Changing a minibinder against Shigella CadC, one residue at a time

The target was this sequence from the transcriptional regulator CadC of Shigella flexneri: MERRCFFIINDAIIFDPNKCSLSNVNTQDEINLPATAGCILAVLLESNGGAVDRNSIIDSVLERFSFDLSNNTLNQYISLLRKSFKNIGVEENVILTIPKVGFYISENITR

The starting design was a 68-residue helical minibinder: SNEIYDLARKSLEALGPDADEFARFMIPDLEARLKILEADEDDDDEDDRIMMANIREAIKMLREFLAQ

In silico complex, binder last:
């Protein structure tokens, strides 16, 4: 039997990569993400705290959706993810920028 | 300028027969972006208003593409 892979962030937020949703286990609030944003977040979470360079993210989105992101548009999706985390109840910066390199997840991740 | 419109337009032109599938993907993607931006309603942020207007323009272009 094939099991679904969810990510639990900071022991409180569930990311479901198949639904592209964030949910807060304490409040029951749920946000549906754009598929592009969900793909980006999945790539970051799969690195288990490792840094992911911009080109790896852009290549993943291009391969999956034929959507060739510019660096500026990638920044816009990262900003959207940060806004989504804030809206679902996370005050800390989950996604951190490494200038000129890429991004990483700074919080606890359970799979 | 409207970068998301320009990127989407370039993709439609490059994909040829696959362009319809791309447009059908992009519209719900952009609509979900709008929903998240609109939920953060209590702002006078000009940049957010411009971004939402740019996204709406891109959605309109994609819908018109599918309607031809």

The site on CadC had a largely nonpolar stretch formed by I31, L33, P34 and L80, with the positively charged K83 at its edge. Next came the polar side chains of T36, T73, Q76 and Y77, and beyond them F65 and a loop running from S66 to S70, with F67 in it. The binder laid its second helix across this surface, while its first helix faced the loop and its third reached Q76 and K83.

All structures and binding outcomes described here were computed, and none was measured. Each step made one change to the parent, meaning the best design up to that point, and was judged against it.

Step 1. The change was A32→V, in the binder's second helix, where the alanine's methyl group rested against the target's P34. The variant was predicted to bind far worse. It could not be placed reliably on CadC, leaving no new contacts to examine. Valine is branched close to the backbone, so it may have crowded the proline ring, and it is also less comfortable in a helix than alanine.

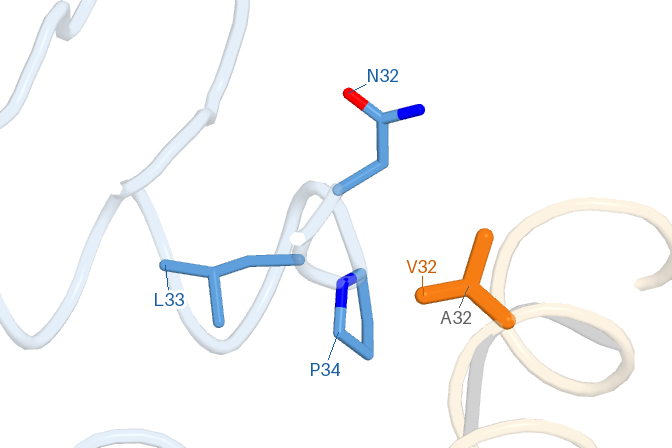
A32→V beside the target's N32, L33 and P34, with the old side chain in gray, the new one in orange and target residues in blue. Dashes in these pictures mark polar contacts in a single prediction; the text follows the consensus of the predictions, so the two can differ.

Step 2. A32→S put a small polar side chain at the same spot against the target's P34. The predicted effect was strongly negative, again without a trustworthy bound structure. Since serine is only a little larger than alanine, bulk alone seemed an incomplete explanation. A proline ring offers no partner for a hydroxyl, and both replacements favor a helix less than alanine does. The binder kept A32.

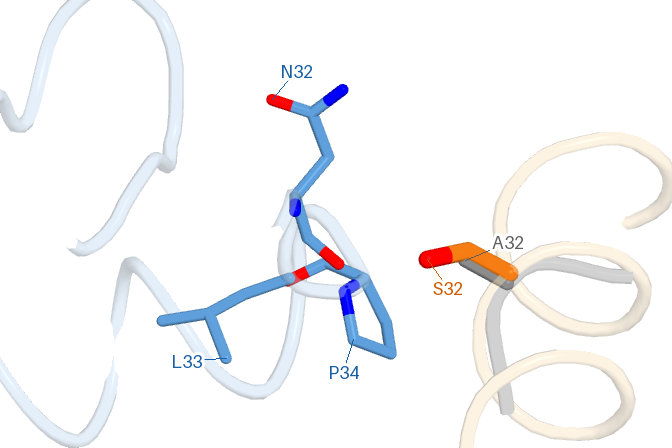
A32→S with the target's N32, L33 and P34.

Step 3. In the binder's third helix, M51→L replaced a methionine that lay against the target's Q76. This design was expected to be a much weaker binder, and its position on the target was uncertain. Both side chains are nonpolar and similar in size, so shape was the likelier issue. Methionine's long, flexible chain may have reached Q76 in a way that branched leucine could not.

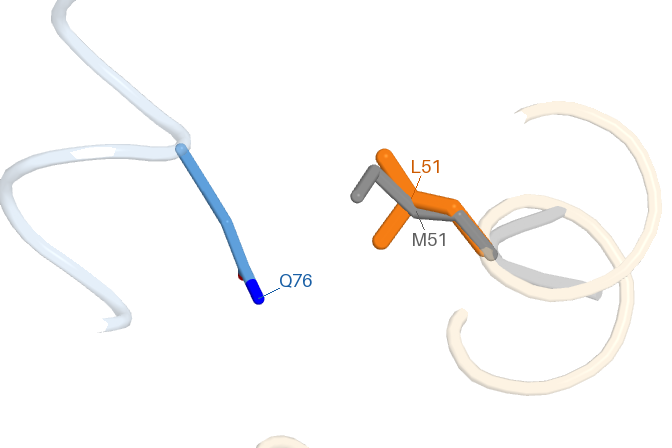
M51→L next to the target's Q76.

Step 4. N2→P altered the binder just ahead of its first helix, at an asparagine that had no lasting contact with CadC. The change was predicted to be very harmful, and no dependable complex emerged. The contacts did not explain this. Asparagine often caps the start of a helix, so proline might have disturbed the neighboring E3, which hydrogen-bonded to the target's S70 and N72. The starting prediction may also simply have been easy to upset.

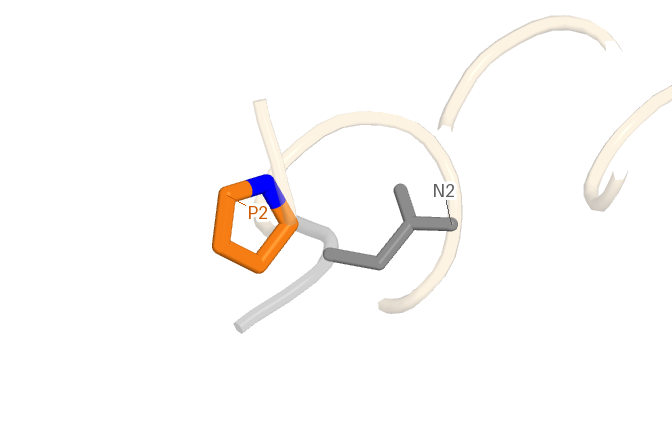
N2→P, with no target residue near enough to be drawn.

Step 5. I36→H changed a residue in the binder's second helix that nestled among the target's I31, L33 and L80. Predicted binding was much worse, with no clear docking arrangement. Those target side chains are all hydrocarbon, a natural match for isoleucine. Histidine would have brought a flat, polar ring to a patch with little to satisfy its nitrogens, which probably accounted for the loss.

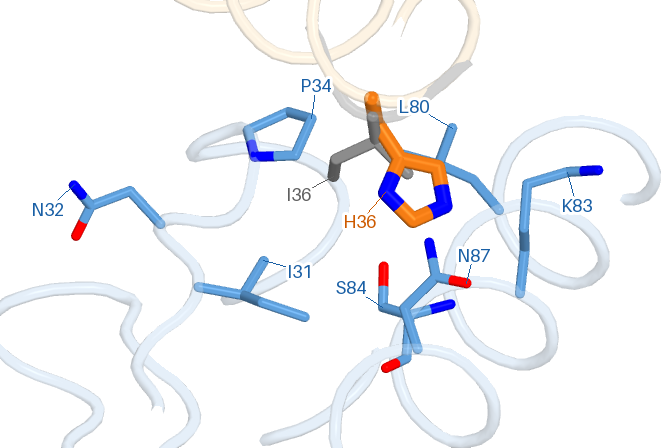
I36→H among the target's I31, P34, L80 and K83.

Step 6. With F22→N, the binder's second helix exchanged a phenylalanine that leaned on the target's S66 and F67 for a short amide. The predicted effect was large and negative, and the variant found no convincing place on CadC. In the parent, the binder's F22, F25 and M26 all gathered around the target's F67. Asparagine likely left a gap in that nonpolar cover.

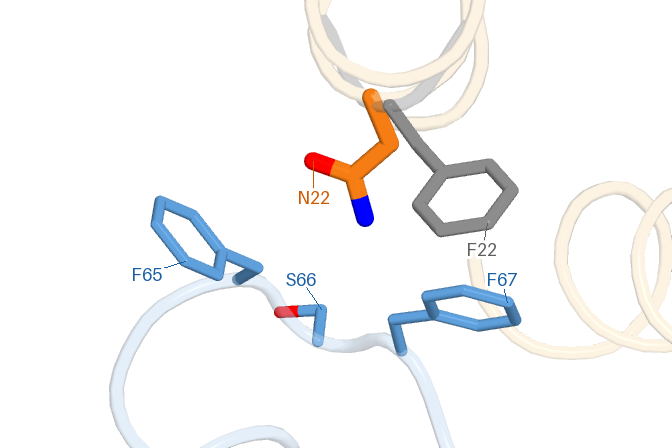
F22→N near the target's F65, S66 and F67.

Step 7. L37→A shortened a leucine late in the binder's second helix that touched the target's L80 and K83. The result was expected to be a far weaker binder, and its binding mode was unresolved. Leucine can sit against both another leucine and the hydrocarbon stem of a lysine. Alanine suits a helix well but was presumably too short to reach them.

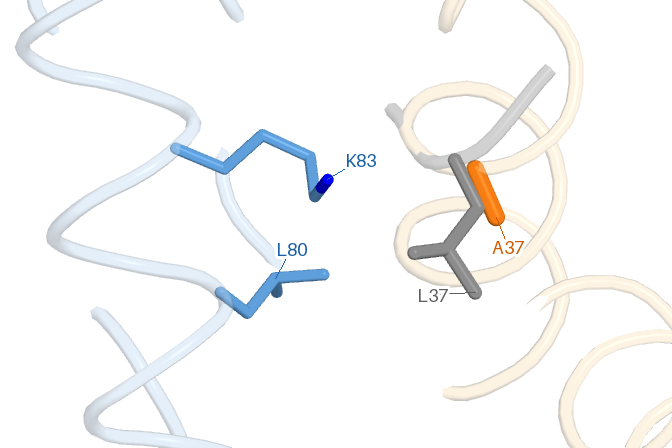
L37→A facing the target's L80 and K83.

Step 8. R33→L replaced an arginine in the binder's second helix that ran along the target's P34, Y77 and L80 and hydrogen-bonded to Q76. This was predicted to be severely harmful, and the modelled complex was unreliable. Arginine appeared to be doing two jobs, with its long stem covering nonpolar surface and its tip meeting a polar partner. Leucine could supply some of the cover, but neither the reach nor the hydrogen bond.

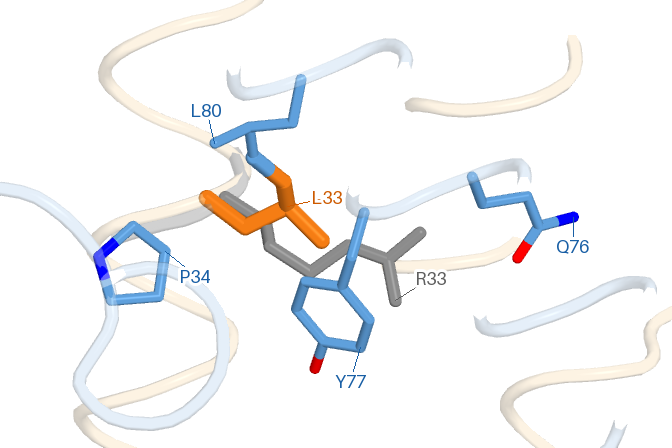
R33→L with the target's P34, Q76, Y77 and L80.

Step 9. In the binder's first helix, L7→F put an aromatic ring in place of a leucine that rested on the target's T73. The variant was predicted to bind far worse and had no well-supported position on the target. The space between T73 and the adjacent CadC loop is lined with hydroxyl and backbone groups. A large, rigid ring may have been too bulky there, and it offered those groups no ordinary hydrogen bonds.

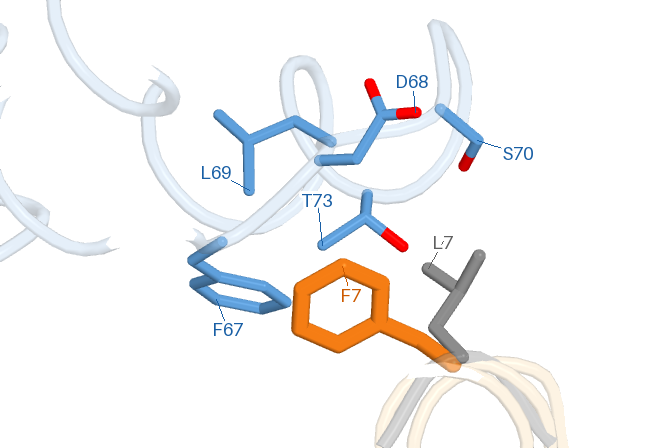
L7→F beside the target's F67, D68, L69, S70 and T73.

Step 10. L30→V trimmed a leucine in the binder's second helix that only grazed the target's Y77. The predicted effect was sharply negative, with no credible bound structure. So faint a contact could hardly explain the result. Leucine may have mattered more within the binder, supporting the helix that carried D29 and R33, a task for which the shorter valine would be less suited. The starting design was still the parent.

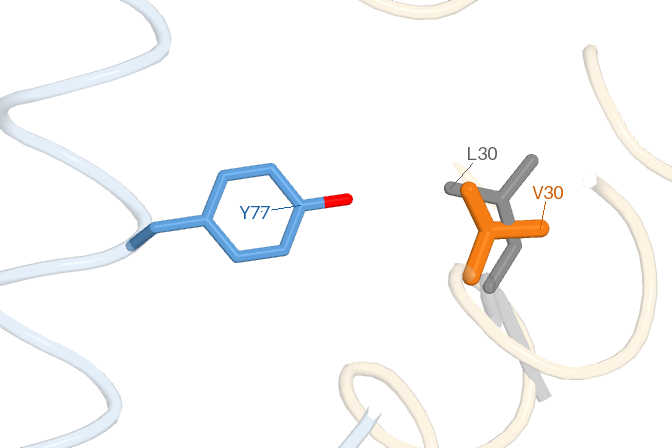
L30→V near the target's Y77.

Step 11. L15→A shortened a leucine at the far end of the binder's first helix, where it pressed against the target's S66. This design was expected to be a much stronger binder, and it became the parent. The alanine made no persistent contact with CadC. Elsewhere, the binder's D29 gained close packing against the target's Y77, while the binder's I4 eased away from the target's F67. The contacts gave only a partial explanation, but leucine may have been an awkward neighbor for the polar serine, and removing its bulk may have let the binder settle more comfortably.

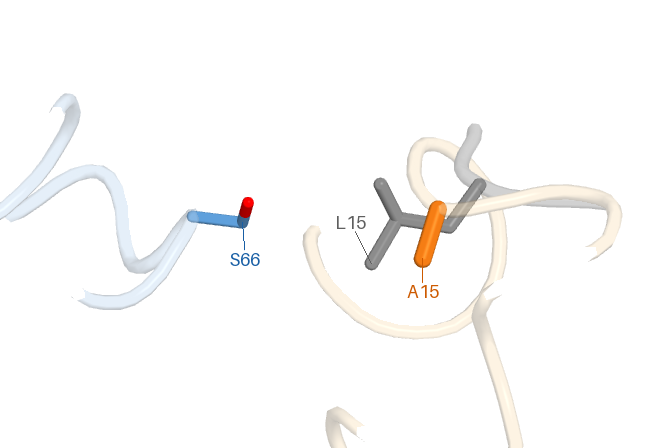
L15→A next to the target's S66.

Step 12. D40→L changed a residue in the loop after the binder's second helix, which in this parent just brushed the target's K83 and N87. The change was predicted to be harmless but no real help, and it was not kept. Leucine sat more snugly against both K83 and N87. However, the binder's D29 lost its packing against the target's Y77, and the binder's L37 lost its own against K83. The gains and losses plausibly cancelled.

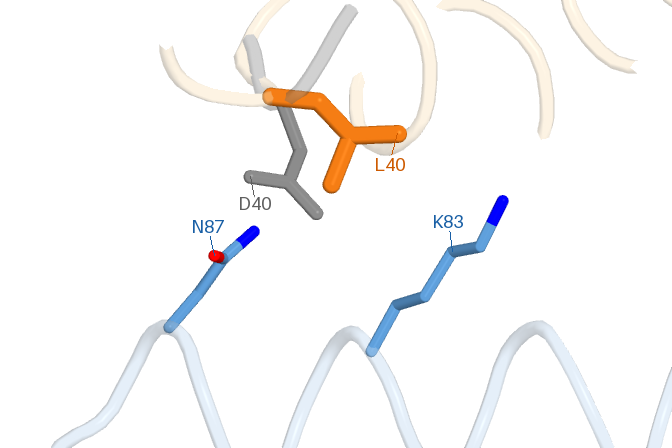
D40→L with the target's K83 and N87.

Step 13. F25→S swapped a ring for a small hydroxyl side chain in the binder's second helix, where the phenylalanine lay against the target's A35, F65 and F67. The variant was predicted to bind much worse. It docked in a different way, with the serine touching the target's T73 and hydrogen-bonding to it through both side chain and backbone. Those bonds evidently did not make up for the lost aromatic contact, which had probably helped fix the binder's orientation.

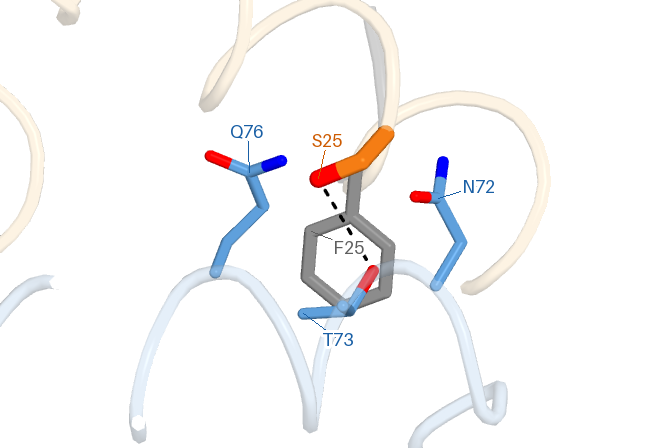
F25→S with the target's N72, T73 and Q76.

Step 14. I4→L exchanged one isomer for another in the binder's first helix, at a position that only skimmed the target's F67 and T73. The predicted effect was neutral, and the parent stayed as it was. Leucine made the same glancing contacts. At the fringe of the interface, the exact branching of the side chain seemed to matter little.

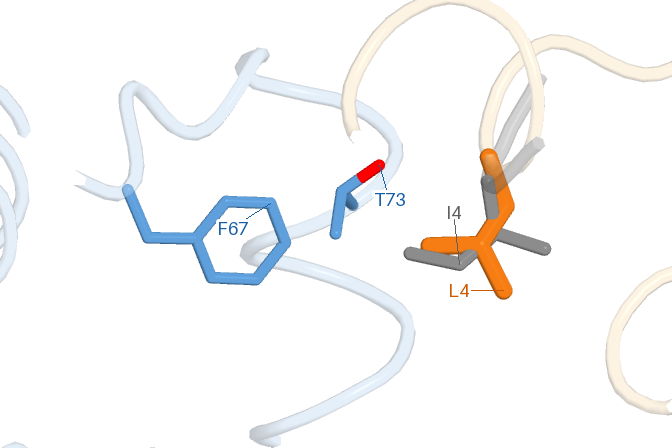
I4→L near the target's F67 and T73.

Step 15. F25→L put an aliphatic side chain in place of the binder's ring against the target's A35, F65 and F67. This variant was expected to be a far weaker binder, and it could not be docked with any certainty. Taken with the serine result, it suggested that being nonpolar was not enough at position 25. The size and flat face of phenylalanine likely fitted the target's aromatic pair in a way neither replacement could.

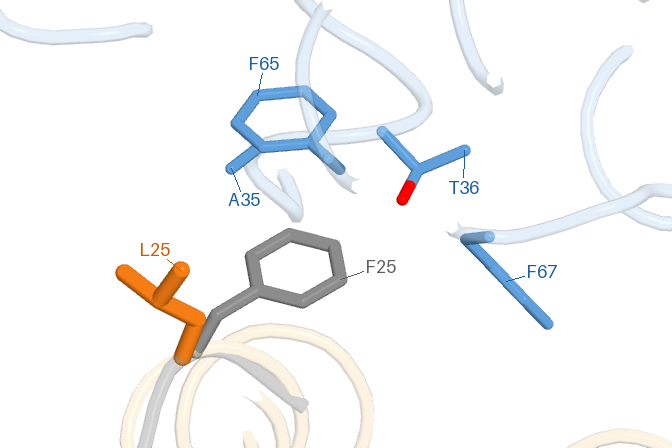
F25→L beside the target's A35, T36, F65 and F67.

Step 16. L7→N placed a short amide in the binder's first helix, where leucine rested on the target's T73. The change was predicted to be helpful, and the design, now carrying L15→A + L7→N, became the parent. The asparagine tucked against the target's F67, L69 and T73, and it hydrogen-bonded to the backbone of D68 and S70 and to the side chains of S70 and T73. The binder's S11 also came to touch the target's F67 and bond to the D68 backbone, although the binder's E3 lost its hydrogen bond to the target's N72. An amide can both donate and accept hydrogen bonds, so it probably satisfied polar groups that leucine and phenylalanine could only cover.

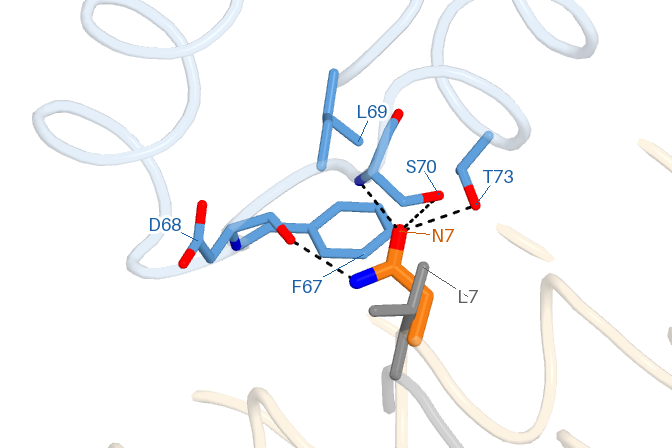
L7→N with the target's F67, D68, L69, S70 and T73.

Step 17. I36→H was tried on the new parent, whose isoleucine still sat among the target's I31, L33 and L80. The predicted effect was strongly negative, and the binder's placement again became uncertain. Better contacts along the first helix did not rescue it. The same result in two backgrounds strengthened the inference that this patch needed a nonpolar partner.

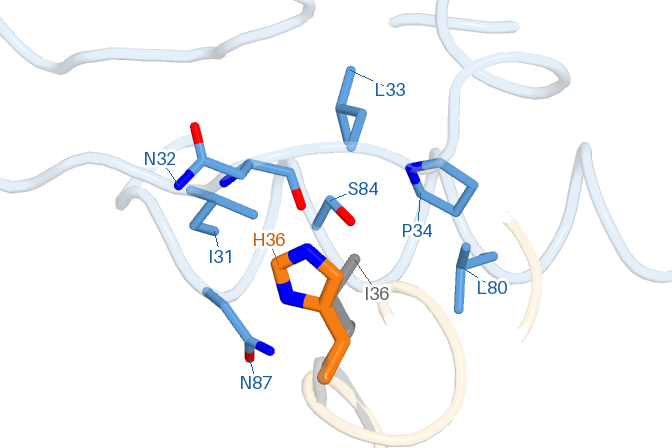
I36→H near the target's I31, L33, P34 and L80.

Step 18. E3→Q removed a negative charge from the start of the binder's first helix, where the glutamate lay against the target's N72. The variant was predicted to bind far worse, and no reliable complex was obtained. The contacts did not account for this, since glutamine has nearly the same shape. A negative charge tends to stabilize the first turn of a helix, which was one possible reason.

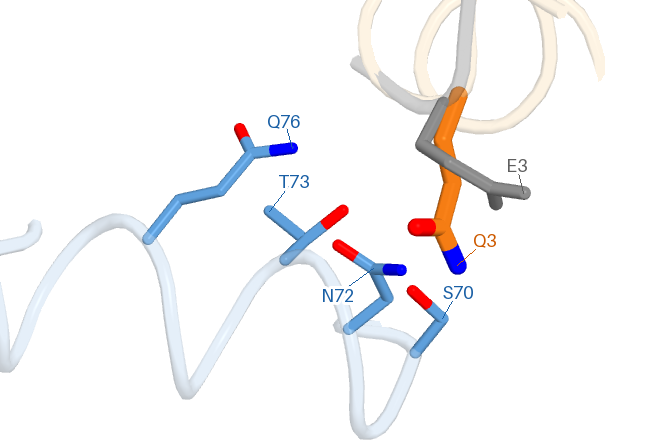
E3→Q with the target's S70, N72, T73 and Q76.

Step 19. K10→R exchanged one positive side chain for another in the binder's first helix, where the lysine had no consistent contact with CadC. Predicted binding was about the same, so the change was left out. Arginine made only fleeting contact with the target's S70, apparently too little to matter.

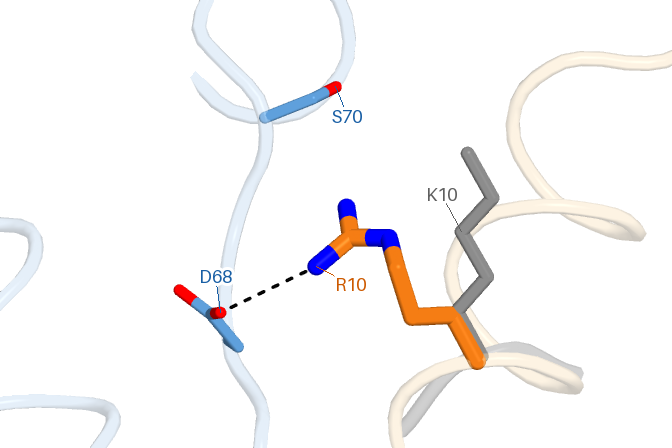
K10→R near the target's D68 and S70.

The best design overall was the one from step 16, with L15→A + L7→N. It was predicted to bind far better than the start, and its modelled interface was a confident one.

Its sequence was: SNEIYDNARKSLEAAGPDADEFARFMIPDLEARLKILEADEDDDDEDDRIMMANIREAIKMLREFLAQ

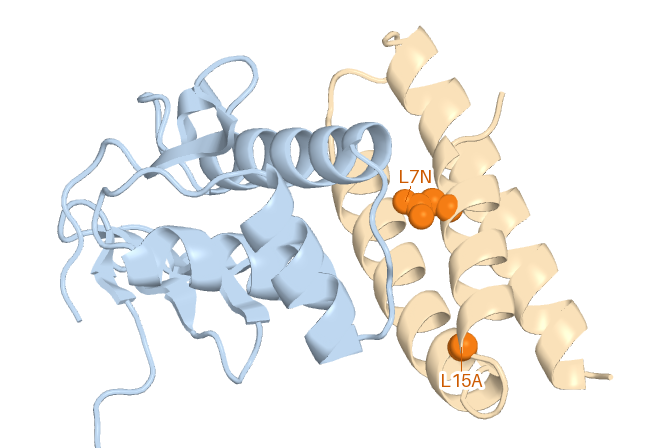
The whole final complex, with the target in pale blue, the binder in pale orange and the side chains that differ from the start as orange spheres.

The predictions favored a binder whose second helix carried most of the interface. They preferred aromatic rings at binder positions 22 and 25, joining M26 around the target's F67, and a nonpolar I36 and L37 over the target's I31, L33 and L80. Between these groups they favored a small alanine at 32 against the target's P34, and a long arginine at 33 reaching the target's Q76. The binder's D29 hydrogen-bonded to the target's T36 and Y77 and the backbone of A35 and T36, and its D40 and D48 formed salt bridges with the target's K83. D29 and D48 were never varied, and D40 could give way to leucine with no clear predicted cost.

Along the target's loop, the predictions favored smaller side chains: an asparagine at binder position 7 to meet the backbone and hydroxyl groups, and an alanine at 15 to leave the target's S66 room. They also favored keeping the binder's N2, E3, L30 and M51, for less certain reasons, while positions 4 and 10 tolerated conservative swaps. They argued against adding bulk beside the loop, putting polar groups on the nonpolar patches, and shortening the side chains that covered those patches.